One aspartate stands out on the surface described here. It lies on a helix near the end of the target chain, and its neighbors in the site include alanine, leucine and valine, so a binder must satisfy a negative charge and greasy surface side by side. The target is a DUF302 domain-containing protein from Bacillaceae, and the binder is a nanobody. The structures were modelled, and the effects on binding were predicted from those modelled interfaces; nothing was measured.

Target sequence: MQFHYTVISPYAMEETLQKTEAALQEDGFGVLWRFDVAEKLQSKGLPFSHELQILEVCNPEEAHRVLAHNMMASYFLPCKIAVYTEREQVHIGMVKPTALISMLDTDELKQFAEDVERRIALAIDKVVQ
Starting nanobody, the first reference: QVQLVESGGGLVQAGGSLRLSCAASGFTSDINQMAWYRQAPGKEREWVAAILGYSGSTKYADSVKGRFTISRDNAKNTVYLQMNSLKPEDTAVYYCYVVSDLEYWGQGTQVTVSA

Modelled complex:
Amino acid sequence: MQFHYTVISPYAMEETLQKTEAALQEDGFGVLWRFDVAEKLQSKGLPFSHELQILEVCNPEEAHRVLAHNMMASYFLPCKIAVYTEREQVHIGMVKPTALISMLDTDELKQFAEDVERRIALAIDKVVQ
Amino acid sequence: QVQLVESGGGLVQAGGSLRLSCAASGFTSDINQMAWYRQAPGKEREWVAAILGYSGSTKYADSVKGRFTISRDNAKNTVYLQMNSLKPEDTAVYYCYVVSDLEYWGQGTQVTVSA
């Protein structure tokens, strides 16, 4: 099973990040935190030639719904979107919500995860439109 | 095994047209994105156009907007690049690129536009 949704951005890193945050906000996903992994590793003296930022995103009503069903869903929240450079290309990628929900061995959240996945994937697509 | 095979390149006079094809085979995973890149002599490889597997949306580099069209035939798992109003600066090797479980590159097809 392909666990990820990944596309290549035609924009540089900072523009891709700005467009990604904007597109997510338009679809009701707040960016809670932005973690600059490259900066952190380099601050510890570890060589790292890629740019990598992780966006933690949340829709509170959707988070409330999955947590009301199963608290183990908290292991997957908030959703993460990685934006990184590799081989001179800027990637936008995430683990599919449907792949994560399948680990909980329940069909009750399947359609919900499909809907969340569709909305985030379409937001990501807007960045590269 | 996964294979990307480009075809349709060649020599054409400025103002002319070419249609590139990229036949994708051996994929067992979803295709997130199909794209065309190009590399002119002495330059870095640059993005030209993309079509997204999920939404079907298309996007173009500013230098080719209005002249090039990317499209996909899902039944044949093939992506096309229709190139119209060609200019000498479009001369390059054109590469097919697919994002799926991994990232895959084709071997490239030469397009040469003479003045």

Residues are numbered sequentially along each chain, not by an antibody scheme. The aspartate is Asp125. Beside it on the target lie Ala121, Leu122 and Val128, with Gln129 at the chain's end. A strand running from His4 to Ser9 forms the middle of the site, and Gln2, Lys96, Gln89 and His91 lie around it. In the starting model, the binder's CDR1 met Gln2 and the strand, CDR2 covered the helix, and CDR3 reached the strand and His91. Each mutant below was built on the reference of its moment.

The first mutant carried Asn32→Val, in CDR1. Should the binder carry this mutation, its affinity for the target was predicted to fall a long way, so the reference stayed. Asn32 had hydrogen-bonded through its side chain to Gln2 and to the backbone of Thr6, while packing against Tyr5 and Thr6. The mutant's model was too uncertain to show what valine did instead. Valine's side chain cannot hydrogen-bond, which probably explains much of the loss.

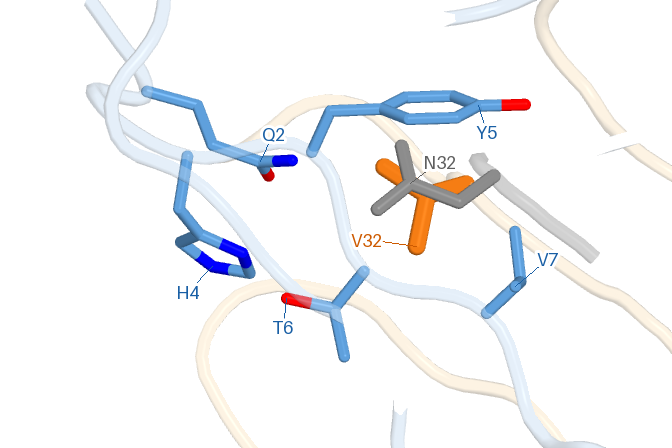
Asn32→Val beside target residues Gln2, Tyr5 and Thr6, with the old side chain gray, the new one orange and the target's residues blue. Here and below, any dashes link polar atoms that lie close in one sampled model; some don't hold up in repeat predictions, and the text doesn't count them.

The next mutant paired Asn32→Ala with Leu52→Gln, in CDR2. With the binder altered this way, its predicted grip on the target was greatly loosened, and the reference was kept. Leu52 had packed against Asp125 and Val128; Asn32 had the polar contacts just described. No trustworthy new contacts could be read for either position. Alanine, like valine, cannot replace the asparagine's hydrogen bonds, but the pair does not show how the blame divides.

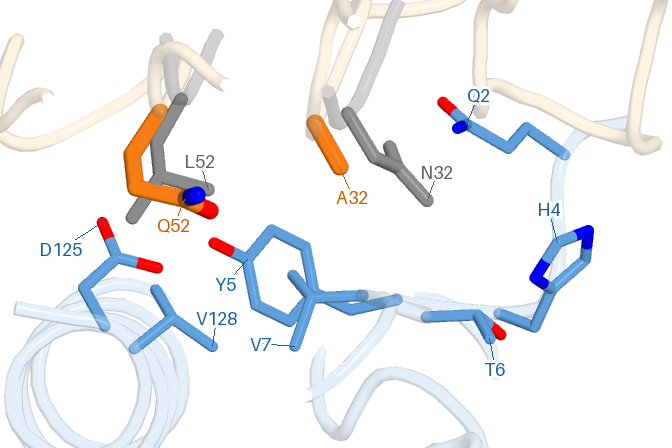
Asn32→Ala and Leu52→Gln, with target residues Gln2, Tyr5, Thr6, Asp125 and Val128.

Ser55→Leu, in CDR2, was then combined with Val99→Ile, in CDR3. Under these mutations the binder's predicted affinity moved downward, and the reference did not change. Ser55 had hydrogen-bonded to Asp125 through both its backbone and its side chain, and Val99 had packed on Thr6 and Ile8. The mutant's interface could not be modelled reliably. Leucine has no polar group to offer an aspartate, a likely cost, though the isoleucine may have contributed.

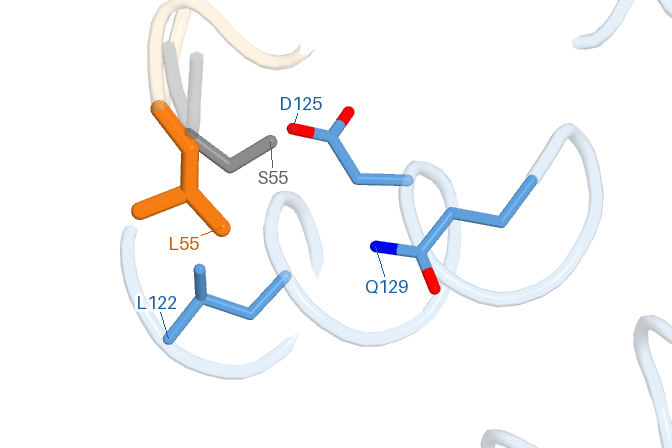
Ser55→Leu beside target residues Leu122, Asp125 and Gln129.

Leu102→Gly changed a CDR3 residue. Set against the reference, this mutant was predicted to underperform it, and was dropped. Leu102 had made no steady contact with the target, and the mutant's model gave no dependable contacts either, so the interface does not explain the drop. One possibility is that glycine, the most flexible residue, left the loop less well ordered.

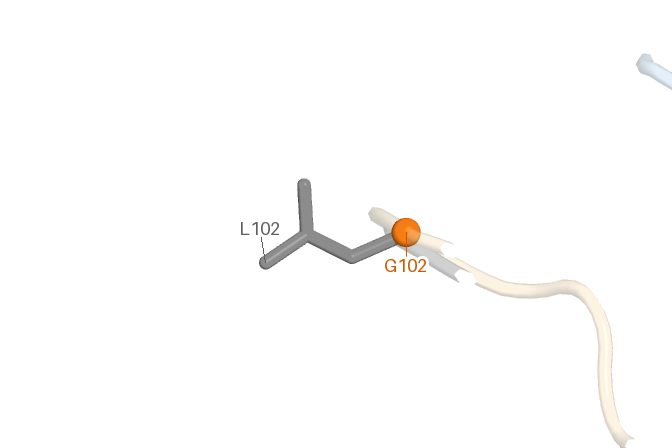
Leu102→Gly in CDR3, where no target residue is close enough to be drawn.

Tyr54→Asp, in CDR2, came together with Asp101→Tyr, in CDR3. Assuming the binder acquired both, the complex was predicted to be much less stable; the reference held. Tyr54 had lain against Tyr5, Arg118, Ala121 and Leu122, and Asp101 had hydrogen-bonded to His4 through its backbone. The new contacts were unreadable. A charged aspartate is poorly suited to the nonpolar surface of Ala121 and Leu122, which may account for part of the loss.

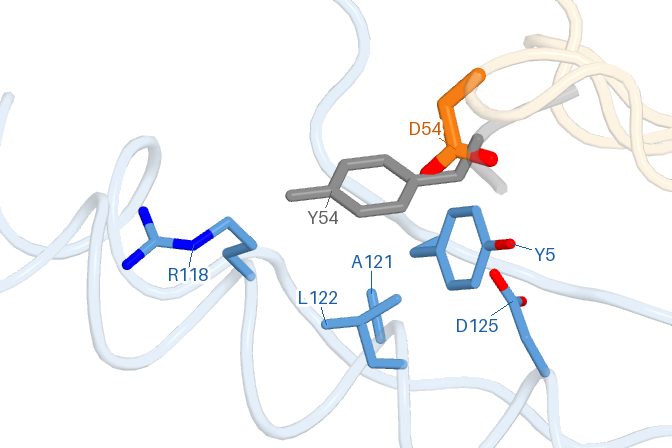
Tyr54→Asp beside target residues Tyr5, Arg118, Ala121, Leu122 and Asp125.

Another mutant joined Tyr54→Lys to Ser57→Asn, both in CDR2. Should the binder carry this pair, its affinity was predicted to fall, and the reference stayed in place. Besides the contacts of Tyr54, this put at risk Ser57's hydrogen bond to Gln129 and its packing there. Again the model was not firm enough to show replacements. Lysine would bring a positive charge close to Arg118, a plausible penalty, but the asparagine's share is unknown.

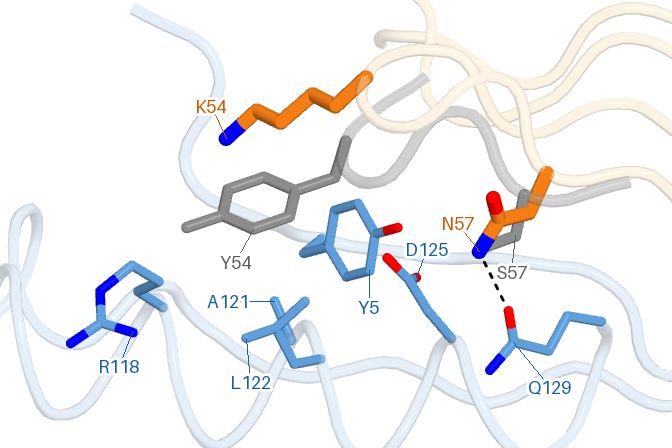
Tyr54→Lys and Ser57→Asn, with target residues Arg118, Ala121, Leu122, Asp125 and Gln129.

Tyr97→Val changed a CDR3 residue facing the strand. The binder's predicted grip on the target was thereby tightened, and this mutant became the new reference. Tyr97 had packed on Ile8; Val97 made only marginal contact with it. Elsewhere, Tyr37 now packed on Gln89 and Glu103 on Ile8, while Glu103 no longer sat near the target's like-charged Glu86. The smaller side chain may have let these neighbors settle more favorably.

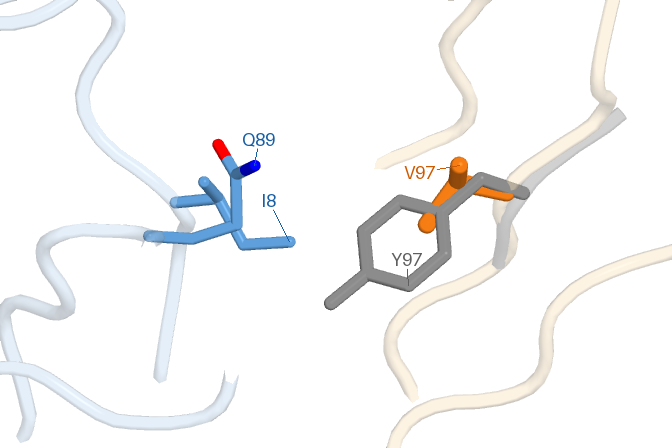
Tyr97→Val beside target residues Ile8 and Gln89.

On that reference, Gln33→Glu was tried in CDR1. Under this mutation the binder's predicted affinity moved downward, so the Val97 reference remained. Gln33 had packed on Val7 and Ile8 and its side chain had hydrogen-bonded to the backbone of Ile8. Glu33 kept that hydrogen bond and the Ile8 packing but lost Val7. Leu52 gained contact with Val7, while Glu103 lost Ile8 and again lay near Glu86. A negative charge placed against nonpolar side chains is the probable problem.

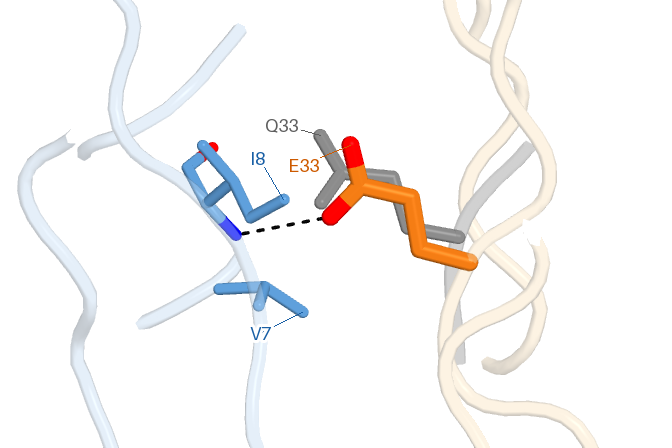
Gln33→Glu beside target residues Val7 and Ile8.

The next mutant brought Asn32→Phe together with Asp101→Leu. Set against the reference, it was predicted to underperform it by a wide margin, and was set aside. The positions at stake were Asn32, with its hydrogen bonds to Gln2 and the Thr6 backbone, and Asp101, with its backbone hydrogen bond to His4. The model offered no reliable view of either new side chain. Phenylalanine adds aromatic surface but cannot hydrogen-bond through its side chain, which may have hurt.

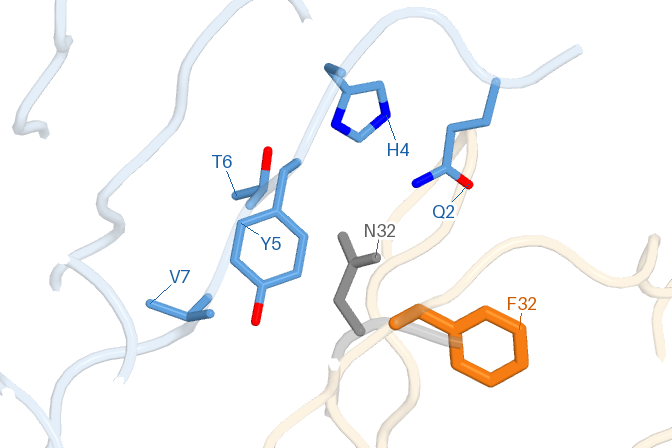
Asn32→Phe beside target residues Gln2, His4, Tyr5, Thr6 and Val7.

Tyr54→Leu and Ser57→Gly were then made together in CDR2. Assuming the binder acquired both, the complex was predicted to be much more stable, and the double mutant became the reference. Leu54 packed on Ala121 and Leu122, giving up Tyr5 and Arg118; Gly57 only grazed Gln129. Leu52 now packed on Gln129, and Ser55 hydrogen-bonded to it. There were losses too: Asp30's salt bridge with Lys96, Asn32's packing on Thr6, and Lys59's hydrogen bond to the backbone of Gln129. Leucine's match to a nonpolar patch is a reasonable explanation, but the two mutations were never separated.

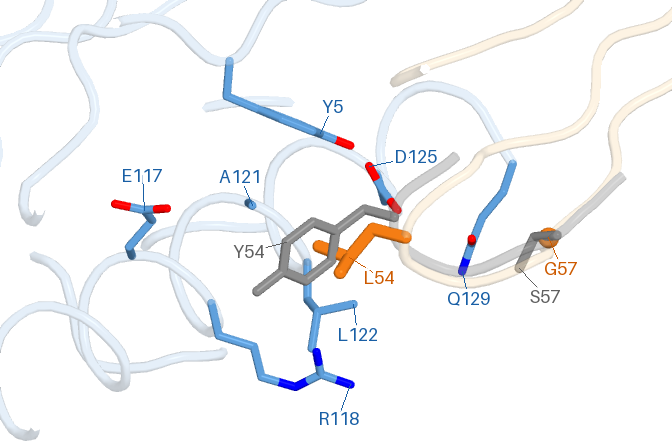
Tyr54→Leu and Ser57→Gly, with target residues Tyr5, Arg118, Ala121, Leu122, Asp125 and Gln129.

Leu54→Ala was next paired with Glu103→Ala, in CDR3. Should the binder carry both, its affinity was predicted to fall steeply, and the reference stood. Leu54 had covered Ala121 and Leu122. Glu103 had by then formed a salt bridge with the target's Arg87, a hydrogen bond to His91 and packing on Ile8. The mutant's own interface was not modelled dependably. Alanine is small and nonpolar, so each position probably lost contact, but their shares cannot be told apart.

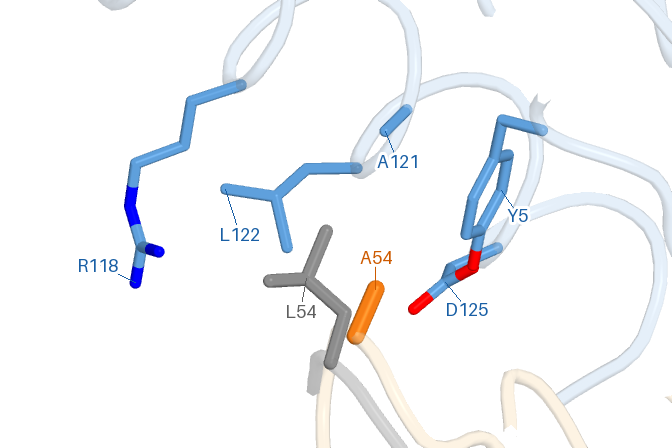
Leu54→Ala, laid onto the earlier design's pose, beside target residues Tyr5, Arg118, Ala121, Leu122 and Asp125.

Ser29→Asp, in CDR1, was combined with Gly57→Asp, in CDR2. With the binder altered this way, its predicted grip was greatly loosened, and the reference was retained. Asp29 still packed on Gln2, as Ser29 had, and Asp57 gained both a hydrogen bond and packing with Gln129. Yet Ser55 lost its backbone and side-chain hydrogen bonds to Asp125, and Leu52 lost Gln129. More negative charge near Asp125 may have been unwelcome, outweighing the new contacts.

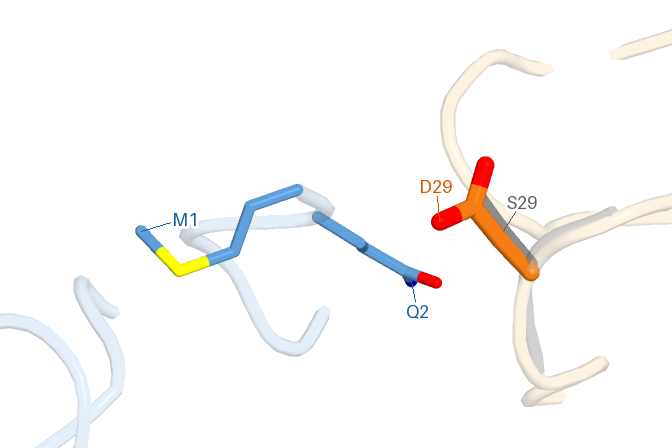
Ser29→Asp beside target residues Met1 and Gln2.

Asn32→Trp and Leu52→Tyr put two large aromatic residues into the interface. Under these mutations the binder's predicted affinity moved sharply downward, and the reference was unchanged. Trp32 packed on Gln2, His4, Tyr5 and Thr6, but its side chain hydrogen-bonded to the backbone of His4, not that of Thr6. Tyr52 gained Val7 and a hydrogen bond to the backbone of Val128, but lost Asp125. The added contacts do not explain the result; losing the Thr6 hydrogen bond may be part of it.

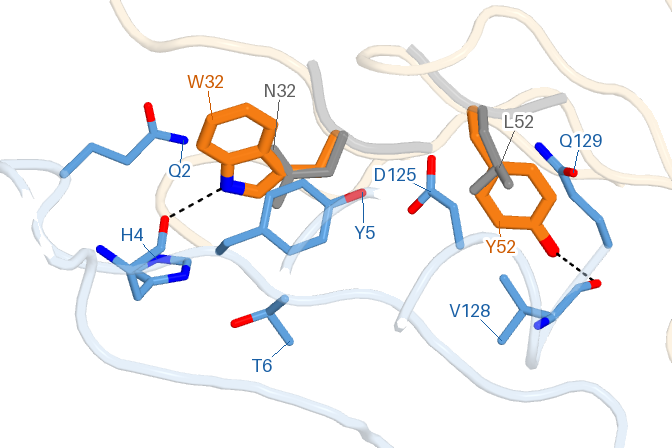
Asn32→Trp and Leu52→Tyr, with target residues Gln2, His4, Tyr5, Thr6, Asp125, Val128 and Gln129.

Ser55→Leu returned, this time with Asp101→Leu. Set against the reference, this mutant was predicted to fall far short of it, and was not kept. Leu55 packed on Leu122 and Asp125 but lost Ser55's hydrogen bonds to Asp125 and Gln129. Leu101 kept its backbone hydrogen bond to His4 and added one to Gln2, while Asp30 regained its salt bridge with Lys96. The likeliest cost is the exchange of a polar side chain for a greasy one beside Asp125.

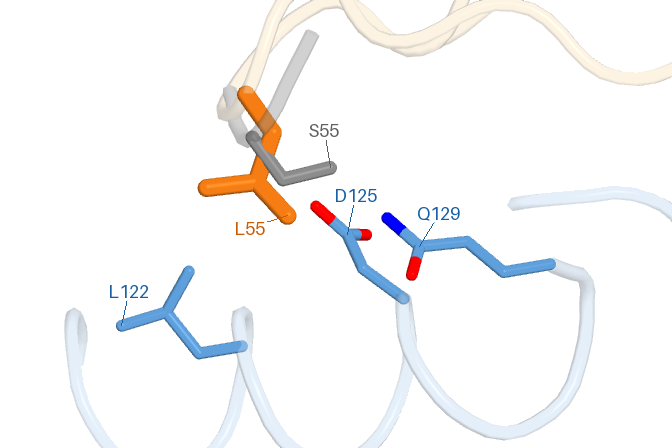
Ser55→Leu, in the mutant that also carried Asp101→Leu, beside target residues Leu122, Asp125 and Gln129.

Leu52→Gln was then tested alone. Assuming the binder acquired it, the complex was predicted to be about as stable as before, so the reference was left as it was. Leu52 had packed on Asp125, Val128 and Gln129. Gln52 kept the first two, lost Gln129 and hydrogen-bonded to Asp125. The new polar contact probably offset the lost packing.

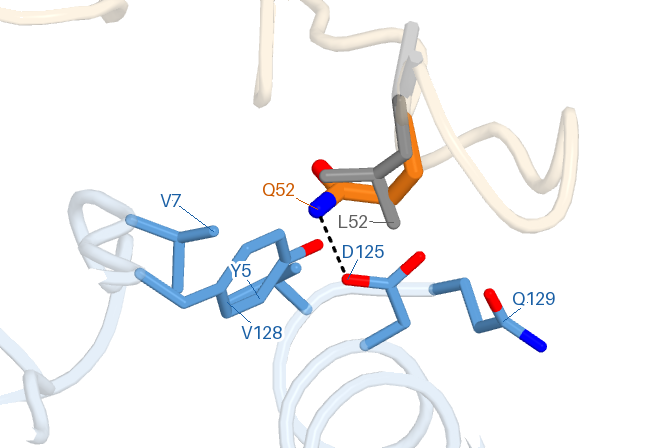
Leu52→Gln beside target residues Val7, Asp125, Val128 and Gln129.

Asp30→Glu, in CDR1, was joined to Glu103→Leu, in CDR3. Should the binder carry both, its affinity was predicted to rise, and this mutant became the reference. Glu30 kept the backbone hydrogen bond to Gln2 and formed a salt bridge with Lys96. Leu103 packed on His91, giving up Glu103's salt bridge with Arg87, its hydrogen bond to His91 and its Ile8 packing. Trp47 gained Ile8 and Ser9, and Leu52 exchanged Gln129 for Val7. The opposite charges of Glu30 and Lys96 offer one plausible reason, but neither mutation was isolated.

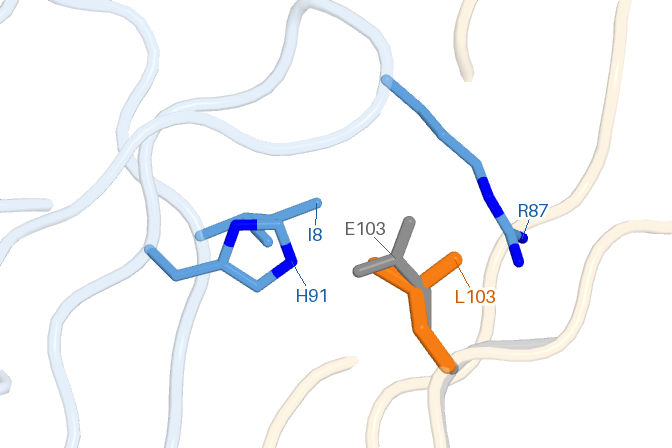
Glu103→Leu beside target residues Ile8, Arg87 and His91.

Leu52→Asn was paired with Asp101→Asn. With the binder altered this way, its predicted grip was greatly loosened, and the reference survived. Leu52 had packed on Val7, Asp125 and Val128, and Asp101 had its backbone hydrogen bond to His4. No dependable contacts emerged for the replacements. Asparagine is shorter and more polar than leucine, so packing probably suffered, though the change at 101 may matter as well.

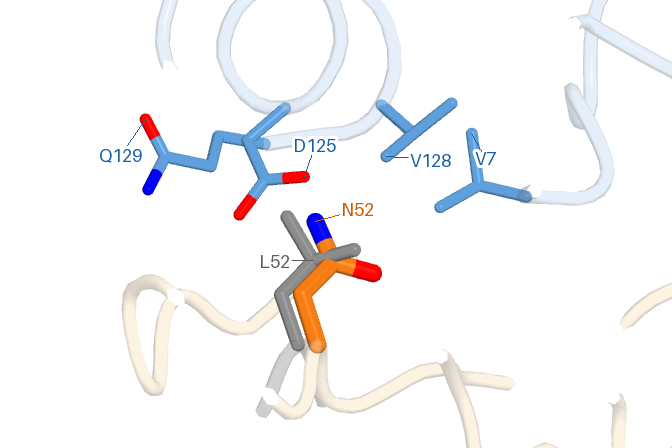
Leu52→Asn beside target residues Val7, Asp125, Val128 and Gln129.

The best design overall was therefore the mutant with Glu30 and Leu103, which also carried Leu54, Gly57 and Val97. It was predicted to bind far better than the starting nanobody.

Final design: QVQLVESGGGLVQAGGSLRLSCAASGFTSEINQMAWYRQAPGKEREWVAAILGLSGGTKYADSVKGRFTISRDNAKNTVYLQMNSLKPEDTAVYYCVVVSDLLYWGQGTQVTVSA

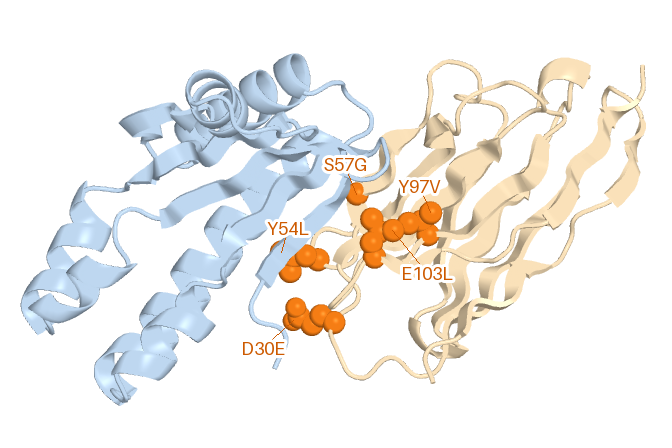
The whole final complex, with the target pale blue, the binder pale orange and the side chains that differ from the start shown as orange spheres.

What does this target want from a binder? At position 32, the predictions favor asparagine, which reaches the strand's backbone at Thr6. Valine alone was heavily penalized, and alanine, phenylalanine and tryptophan all failed in pairs. At 33, they favor neutral glutamine over glutamate.

Over the helix, position 54 calls for a nonpolar side chain large enough to cover Ala121 and Leu122. Leucine appeared in the improved pair, while aspartate, lysine and alanine appeared in poor ones. Position 55 favors a small, polar serine facing Asp125; leucine did badly there twice, each time with a partner. Position 52 accepts leucine or, on its own, glutamine, while tyrosine and asparagine came only in losing pairs. Glycine at 57 was part of a gain and aspartate part of a large loss, so extra negative charge near Asp125 is best avoided.

In CDR3, valine at 97 was favored over tyrosine without a partner to share the credit. Leucine at 103, against His91, and glutamate at 30, facing Lys96, improved the prediction together. Keeping Asp101 and Leu102 looks prudent: every change at 101 came in a losing pair, and glycine at 102 was worse despite no visible contact there. Above all, more contacts did not guarantee a better prediction. The predictions favor polar groups where the target offers hydrogen bonds, nonpolar ones where it is greasy, and negative charge only where a positive partner waits.